# Swapping side chains on a nanobody against ribosomal protein uS15

The target is small ribosomal subunit protein uS15 from Coxiella burnetii: MSLASAETAKIVKEYQLGKDDTGSPEVQVAILTAKIIKLTDHMKAHKHDHHSRRGLLRMVSQRRKLLNFLKRNDLQRYLKLIERLGLRS

The starting nanobody, numbered sequentially rather than by an antibody scheme: EVQLVESGGGLVQPGGSLTLSCAASGFTLSTYNMAWYRQAPGKKRELVAYIFRSGLALYMDSVKGRFTISRDNAKNSVYLQMNSLRAEDTAVYYCAKAAQFDGNTSVNYAAYWGQGTLVTVSS

In silico complex, binder last:
Amino acid sequence: MSLASAETAKIVKEYQLGKDDTGSPEVQVAILTAKIIKLTDHMKAHKHDHHSRRGLLRMVSQRRKLLNFLKRNDLQRYLKLIERLGLRS
Amino acid sequence: EVQLVESGGGLVQPGGSLTLSCAASGFTLSTYNMAWYRQAPGKKRELVAYIFRSGLALYMDSVKGRFTISRDNAKNSVYLQMNSLRAEDTAVYYCAKAAQFDGNTSVNYAAYWGQGTLVTVSS
């Protein structure tokens, strides 16, 4: 369960902080959120796919680390990002 | 009270098109991510398409390139344009209000969904 290149490009364009931003916390969290949404639905149908479940857990943990980093270092950016993604604080 | 009312289902031939509509009431659509799910006979309900508050859309591989999800926050409505329909798209289609999820731990679940609208693609 991966994002197509076109999907990834749309996410980067929407969440980038500037034209050349491909790695900010906002972009990374948005990409992870999209991947988590798709993989979560896959897991409902394939509960015994332990490889995919480990991947899901890694992505959730990675997103948490990025969100915590952003919250600590720039609260306004954090609040904006969680609002845009439909996350709760 | 939250209500989601799906419409636009019907009988269509393979290769045909349908537009599904979802009228939302009891909550402000613009503050929630929304989704379409479907359930074919004898199968579990599965995600079809997901749309963020911003309008960014995600599609499951089985429908990518054929379906388009959209939202109209002013009309409190969500739409699913279905093109190039196939027999395997036959299902009851449900509009869903996505649960707000905790970005630290949670996965995205539908918090509420409607009665559904039947799409039948005859083969």
């Amino acid at each position: 369960m991966s994002l197509a290149s076109a999907e990834t490009a749309k996410i980067v364009k929407e969440y980038q902080l500037g034209k050349d931003d491909t790695g900010s916390p906002e972009v990374q969290v948005a990409i992870l959120t999209a991947k988590i949404i798709k993989l979560t639905d896959h897991m409902k149908a394939h509960k015994h796919d332990h490889h995919s479940r480990r991947g899901l857990l890694r992505m959730v943990s990675q997103r948490r680390k990025l969100l915590n980093f952003l919250k600590r270092n720039d609260l306004q950016r954090y609040l904006k990002l969680i609002e845009r993604l439909g996350l709760r604080s | 009270e939250v209500q989601l009312v799906e419409s636009g289902g019907g009988l269509v031939q393979p290769g045909g098109s349908l537009t599904l509509s979802c009228a939302a009431s009891g909550f402000t659509l613009s503050t929630y991510n929304m989704a379409w799910y479907r359930q074919a006979p004898g199968k579990k309900r599965e995600l079809v398409a997901y749309i963020f508050r911003s309008g960014l859309a995600l599609y499951m591989d089985s429908v990518k390139g054929r379906f388009t999800i959209s939202r109209d926050n002013a009309k409190n409505s969500v739409y699913l344009q279905m093109n190039s329909l196939r027999a395997e798209d036959t299902a009851v289609y449900y509009c869903a209000k996505a649960a707000q999820f905790d970005g630290n731990t949670s996965v995205n679940y539908a918090a509420y969904w409607g009665q559904g609208t039947l799409v039948t693609v005859s083969s």

All structures and binding effects here come from computation, not measurement.

## 1. G103V

The predicted affinity conferred by G103V exceeds that of the starting design. In CDR3, glycine's backbone hydrogen bond to target R63 gives way to one with the backbone of target R88, while valine rests against target L67 and L87. Covering those leucines with a nonpolar side chain probably helps. This variant becomes the incumbent, the design that further swaps build on.

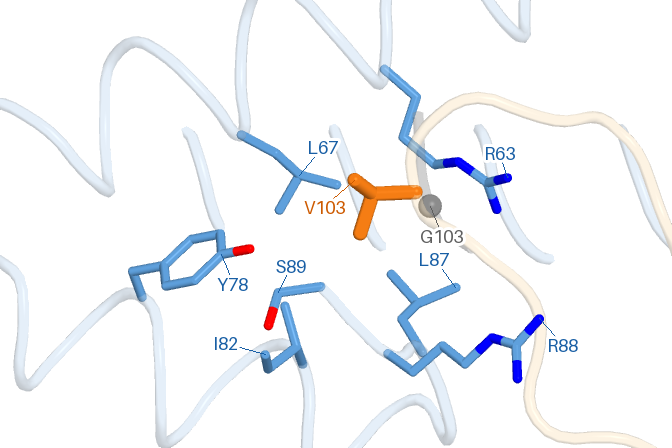
G103V near target R63, L67, L87 and R88, with the old side chain gray, the new one orange and target residues blue. The close-ups each come from a single predicted structure, whose polar contacts are dashed; some don't hold up in repeat predictions, and the text doesn't count them.

## 2. N104G and V107P

Modelling suggests that N104G with V107P leaves affinity far lower than before. In the incumbent's CDR3, N104 leans on target R64 and V107 has no steady partner. The variant cannot be placed reliably, so contacts offer no explanation, and both swaps are dropped.

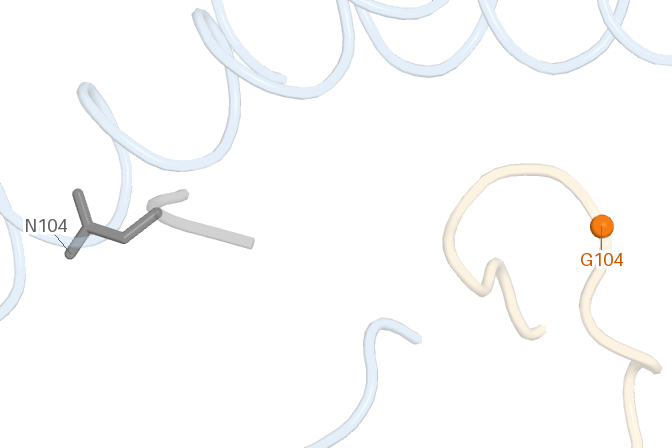
N104G, with the old binder laid onto the new pose and no target residue near enough to draw.

## 3. R53P and N104D

The computed binding outcome for R53P with N104D, relative to the incumbent, is a large loss. In CDR2, R53 had a salt bridge and a hydrogen bond to target E83; proline instead meets target E14 in a different pose. Binder D104 only grazes target V60 and R64. Proline may distort CDR2, but neither swap is tested alone.

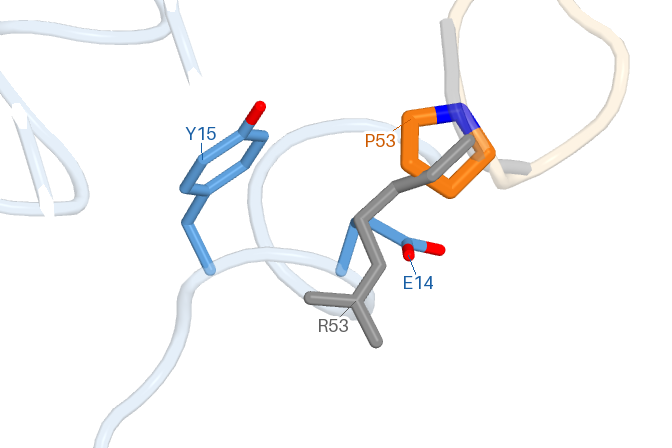
R53P near target E14 and Y15, with the old binder laid onto the new pose.

## 4. V103D and T105G

V103D with T105G is predicted to impair binding slightly. Aspartate gives up valine's leucine contacts and backbone pairing for a salt bridge to target R88 and a hydrogen bond to target Y78. The backbone of binder G105 bonds to target R63. These polar gains seem not quite to repay the losses, and V103 stays.

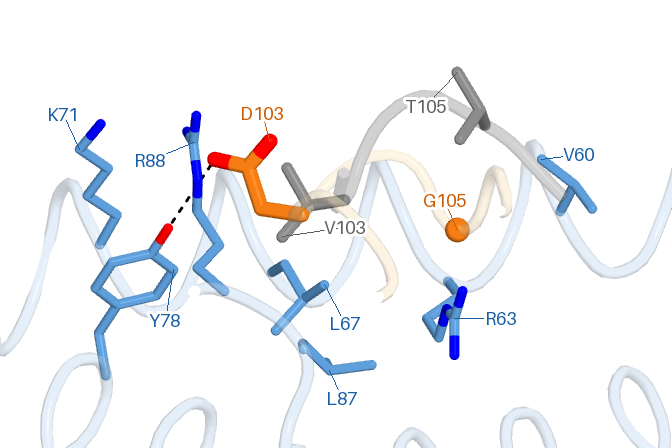
V103D and T105G near target R63, L67, Y78, L87 and R88.

## 5. Q100T and F101W

The modelled interaction of the Q100T, F101W variant keeps about the incumbent's strength. In CDR3, threonine contacts target L87 and R88, where glutamine touched target G86. Tryptophan retains the backbone bond to target R88 and reaches target I36 and T40. Binder R53 and N104 lose some packing, perhaps cancelling the gains. Neither swap is kept.

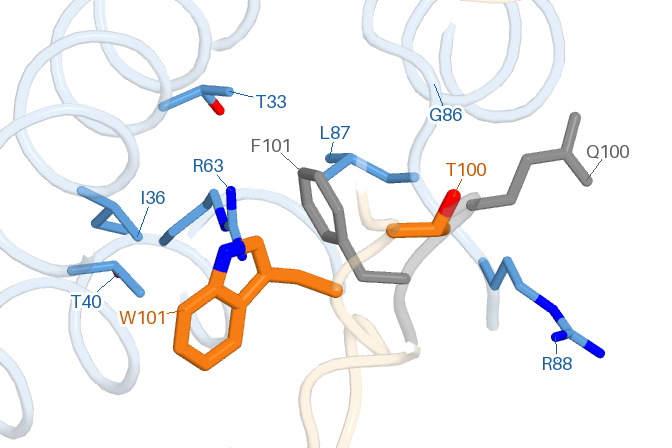
Q100T and F101W near target I36, T40, L87 and R88.

## 6. L58H and T105M

With L58H and T105M, the binder's predicted grip loosens greatly. In the incumbent, L58 of CDR2 covers target A34 and I37, while T105 just brushes target V60 and R63. No dependable pose emerges for the variant. Polar histidine may suit that nonpolar helix patch poorly, though methionine could also be responsible.

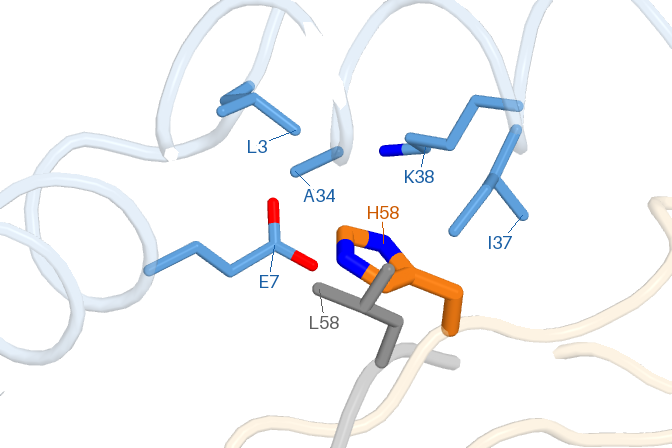
L58H near target A34, I37 and K38.

## 7. Q100P and F101I

The affinity expected from Q100P with F101I exceeds the incumbent's. Isoleucine settles against target I37 and L87, and its backbone pairs with target G86 as well as R88. Proline makes little contact but may stiffen CDR3 in a useful shape. Binder D102 and S106 also gain backbone bonds to target R63 and T40, respectively. Credit belongs to the pair, and both carry forward.

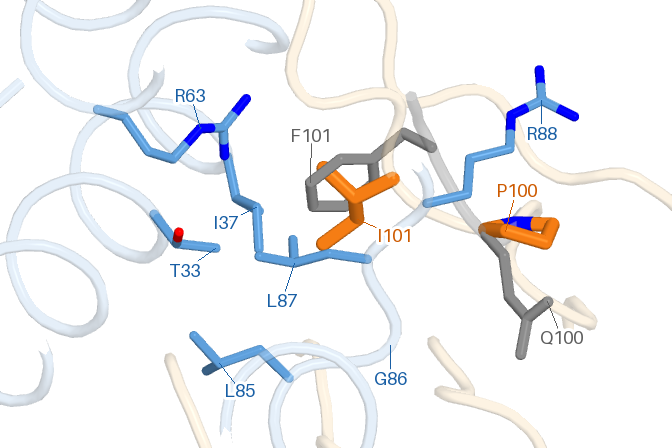
Q100P and F101I near target I37, G86, L87 and R88.

## 8. D102Q

Modelling suggests that D102Q leaves affinity about where it was. This CDR3 residue keeps its backbone bond to target R63 and now lies against target R88. Losses elsewhere, including binder R53's salt bridge, may offset that. D102 stays.

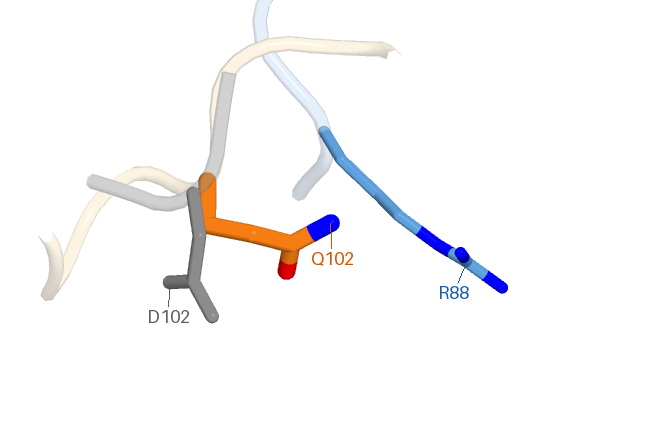
D102Q beside target R88.

## 9. P100G and S106P

For P100G with S106P, the predicted outcome against the incumbent is a loss. Binder position 100 still makes little contact, while P106 keeps the backbone bond to target T40 and touches target L57 in addition to L56. Binder T105 loses its bond to target R63. Glycine's flexibility is a plausible cost, though it is not isolated.

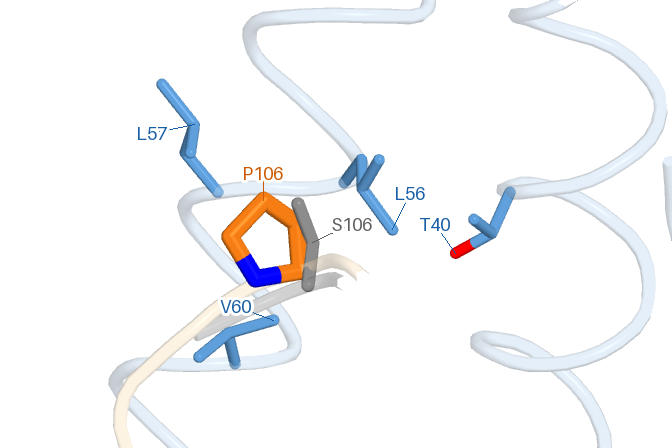
S106P near target T40, L56, L57 and V60.

## 10. F52I and L56Y

F52I with L56Y, both in CDR2: a predicted impairment. Phenylalanine spanned target T33, I37 and L85, whereas isoleucine reaches only the last. Tyrosine spreads beyond target I11 to E14, Y15, A34 and L85, and bonds to the backbone of target A30. The wider footprint may fail to make up for the missing ring at binder position 52.

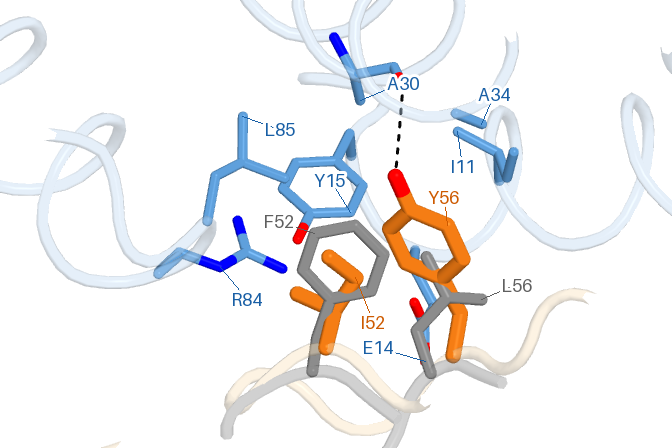
F52I and L56Y near target I11, Y15, A30, A34 and L85.

## 11. R53T and L58I

The R53T, L58I variant roughly keeps the incumbent's computed binding strength. Isoleucine covers target A34 and I37 as leucine did. Threonine gives up target E83 but hydrogen-bonds to the backbone of target R84, suggesting that the salt bridge is replaceable. The incumbent stands.

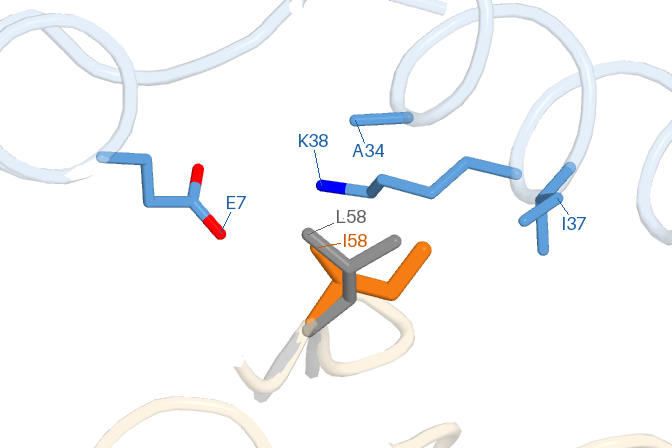
L58I near target A34, I37 and K38.

## 12. N104G and S106P

N104G and S106P leave the binder's modelled grip about as it was. Binder position 104 remains peripheral, and P106 preserves serine's contacts with target T40 and L56 while adding target V60. Neither is kept, but their tolerance here points suspicion toward V107P in variant 2 and P100G in variant 9.

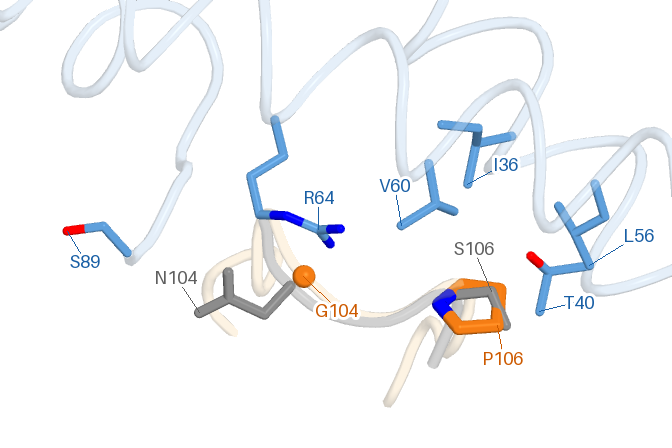
N104G and S106P near target T40, L56, V60 and R64.

## 13. S54G and Y109D

The predicted affinity with S54G and Y109D surpasses the incumbent's. In CDR2, serine's hydrogen bond to target E14 is replaced by backbone pairing with target R84, which glycine's freedom may permit. CDR3 position 109 has no steady contact before or after, although aspartate could complement this basic target at a distance. Their effects cannot be separated, and both enter the incumbent.

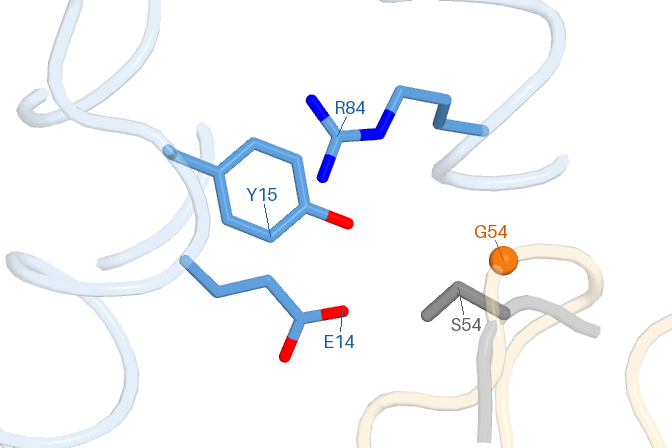
S54G near target E14, Y15 and R84.

## 14. I101V

Modelling suggests that I101V leaves affinity lower than before. Valine retains the backbone bonds to target G86 and R88 and the packing against target L87, so the local contacts do not explain the drop. Farther away, binder M60 loses touch with target D41. I101 stays.

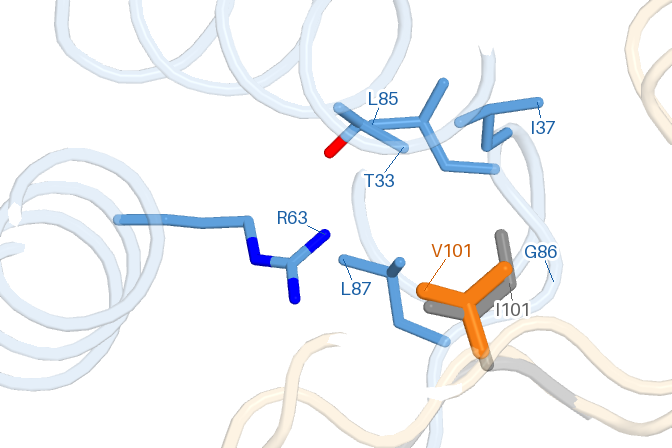
I101V near target T33, I37, G86 and L87.

## 15. N108G

The computed outcome for N108G, compared with the incumbent, is a wash. This CDR3 position lets go of target I37, but binder V107 takes up target I36 and I37, apparently compensating. N108 is retained.

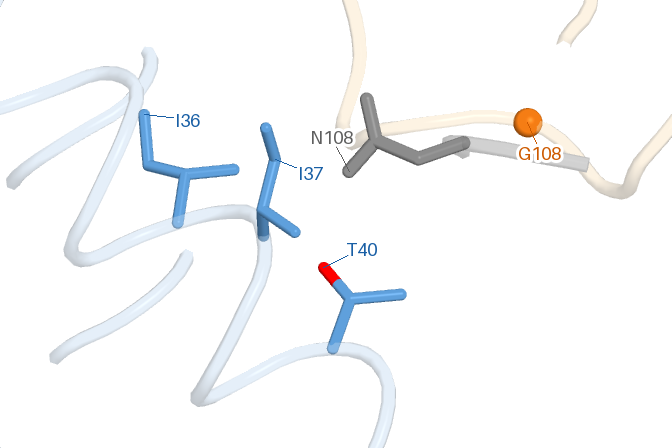
N108G near target I36, I37 and T40.

## 16. R53L and T105S

R53L with T105S is predicted to impair binding. Leucine trades the salt bridge to target E83 for packing against target R84, while serine keeps threonine's backbone bond to target R63. Since R53T was tolerated in variant 11, losing all polar contact at binder position 53 is the likelier cause.

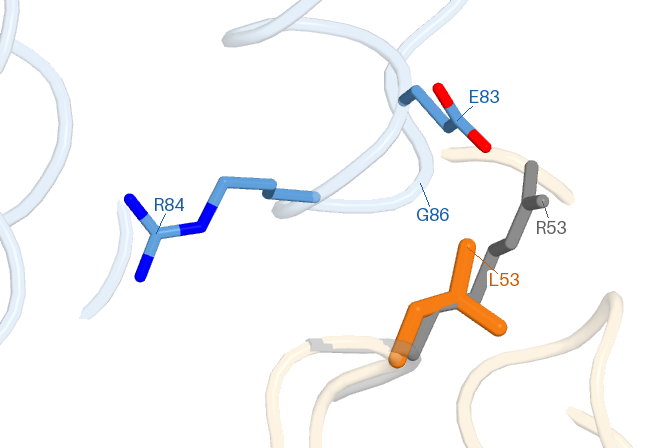
R53L near target E83, R84 and G86.

## 17. D102Q and N108V

The modelled interaction of the D102Q, N108V variant is about as strong as the incumbent's. Glutamine exchanges a salt bridge to target R88 for packing there and a backbone bond to target R63. Valine holds target I37 and adds target T40. The trade looks even, and neither swap is adopted.

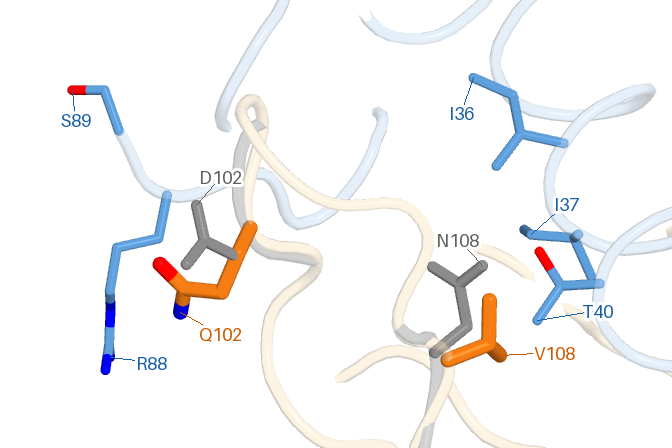
D102Q and N108V near target I37, T40 and R88.

## The resulting design and what the predictions favor

The best design is variant 13, which carries S54G, Q100P, F101I, G103V and Y109D. It is predicted to bind far better than the start, with a confidently modelled interface.

Its sequence: EVQLVESGGGLVQPGGSLTLSCAASGFTLSTYNMAWYRQAPGKKRELVAYIFRGGLALYMDSVKGRFTISRDNAKNSVYLQMNSLRAEDTAVYYCAKAAPIDVNTSVNDAAYWGQGTLVTVSS

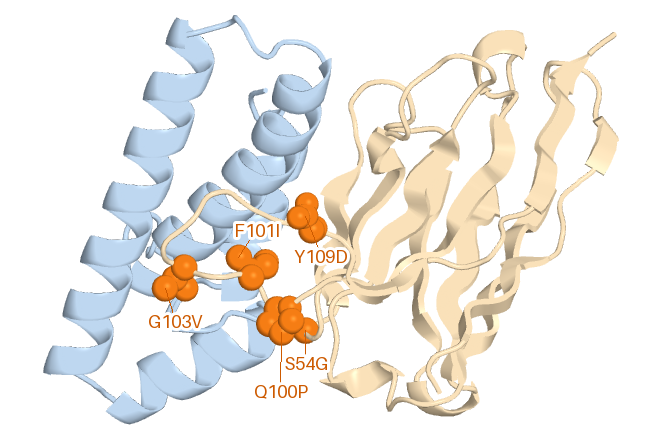
The whole final complex, with the target pale blue, the binder pale orange and side chains that differ from the start as orange spheres.

The predictions favor a CDR3 that pairs its backbone with target G86 and R88 and sets branched nonpolar side chains against target L67 and L87. Single swaps give the clearest support: valine over glycine at binder position 103, and isoleucine over valine at 101. Binder P100, G54 and D109 are favored only as members of pairs.

In CDR2, they favor keeping aromatic F52 over target T33, I37 and L85, an aliphatic residue at binder position 58 over target A34 and I37, and a hydrogen-bonding side chain at binder position 53 near target E83 and R84. Binder positions 102 and 108 look more forgiving.

They argue most strongly against the pairs containing proline at binder position 53 or 107, or histidine at 58. Nor do they reliably reward bulk: the variants with binder W101 or Y56 reach new target surface without any predicted gain.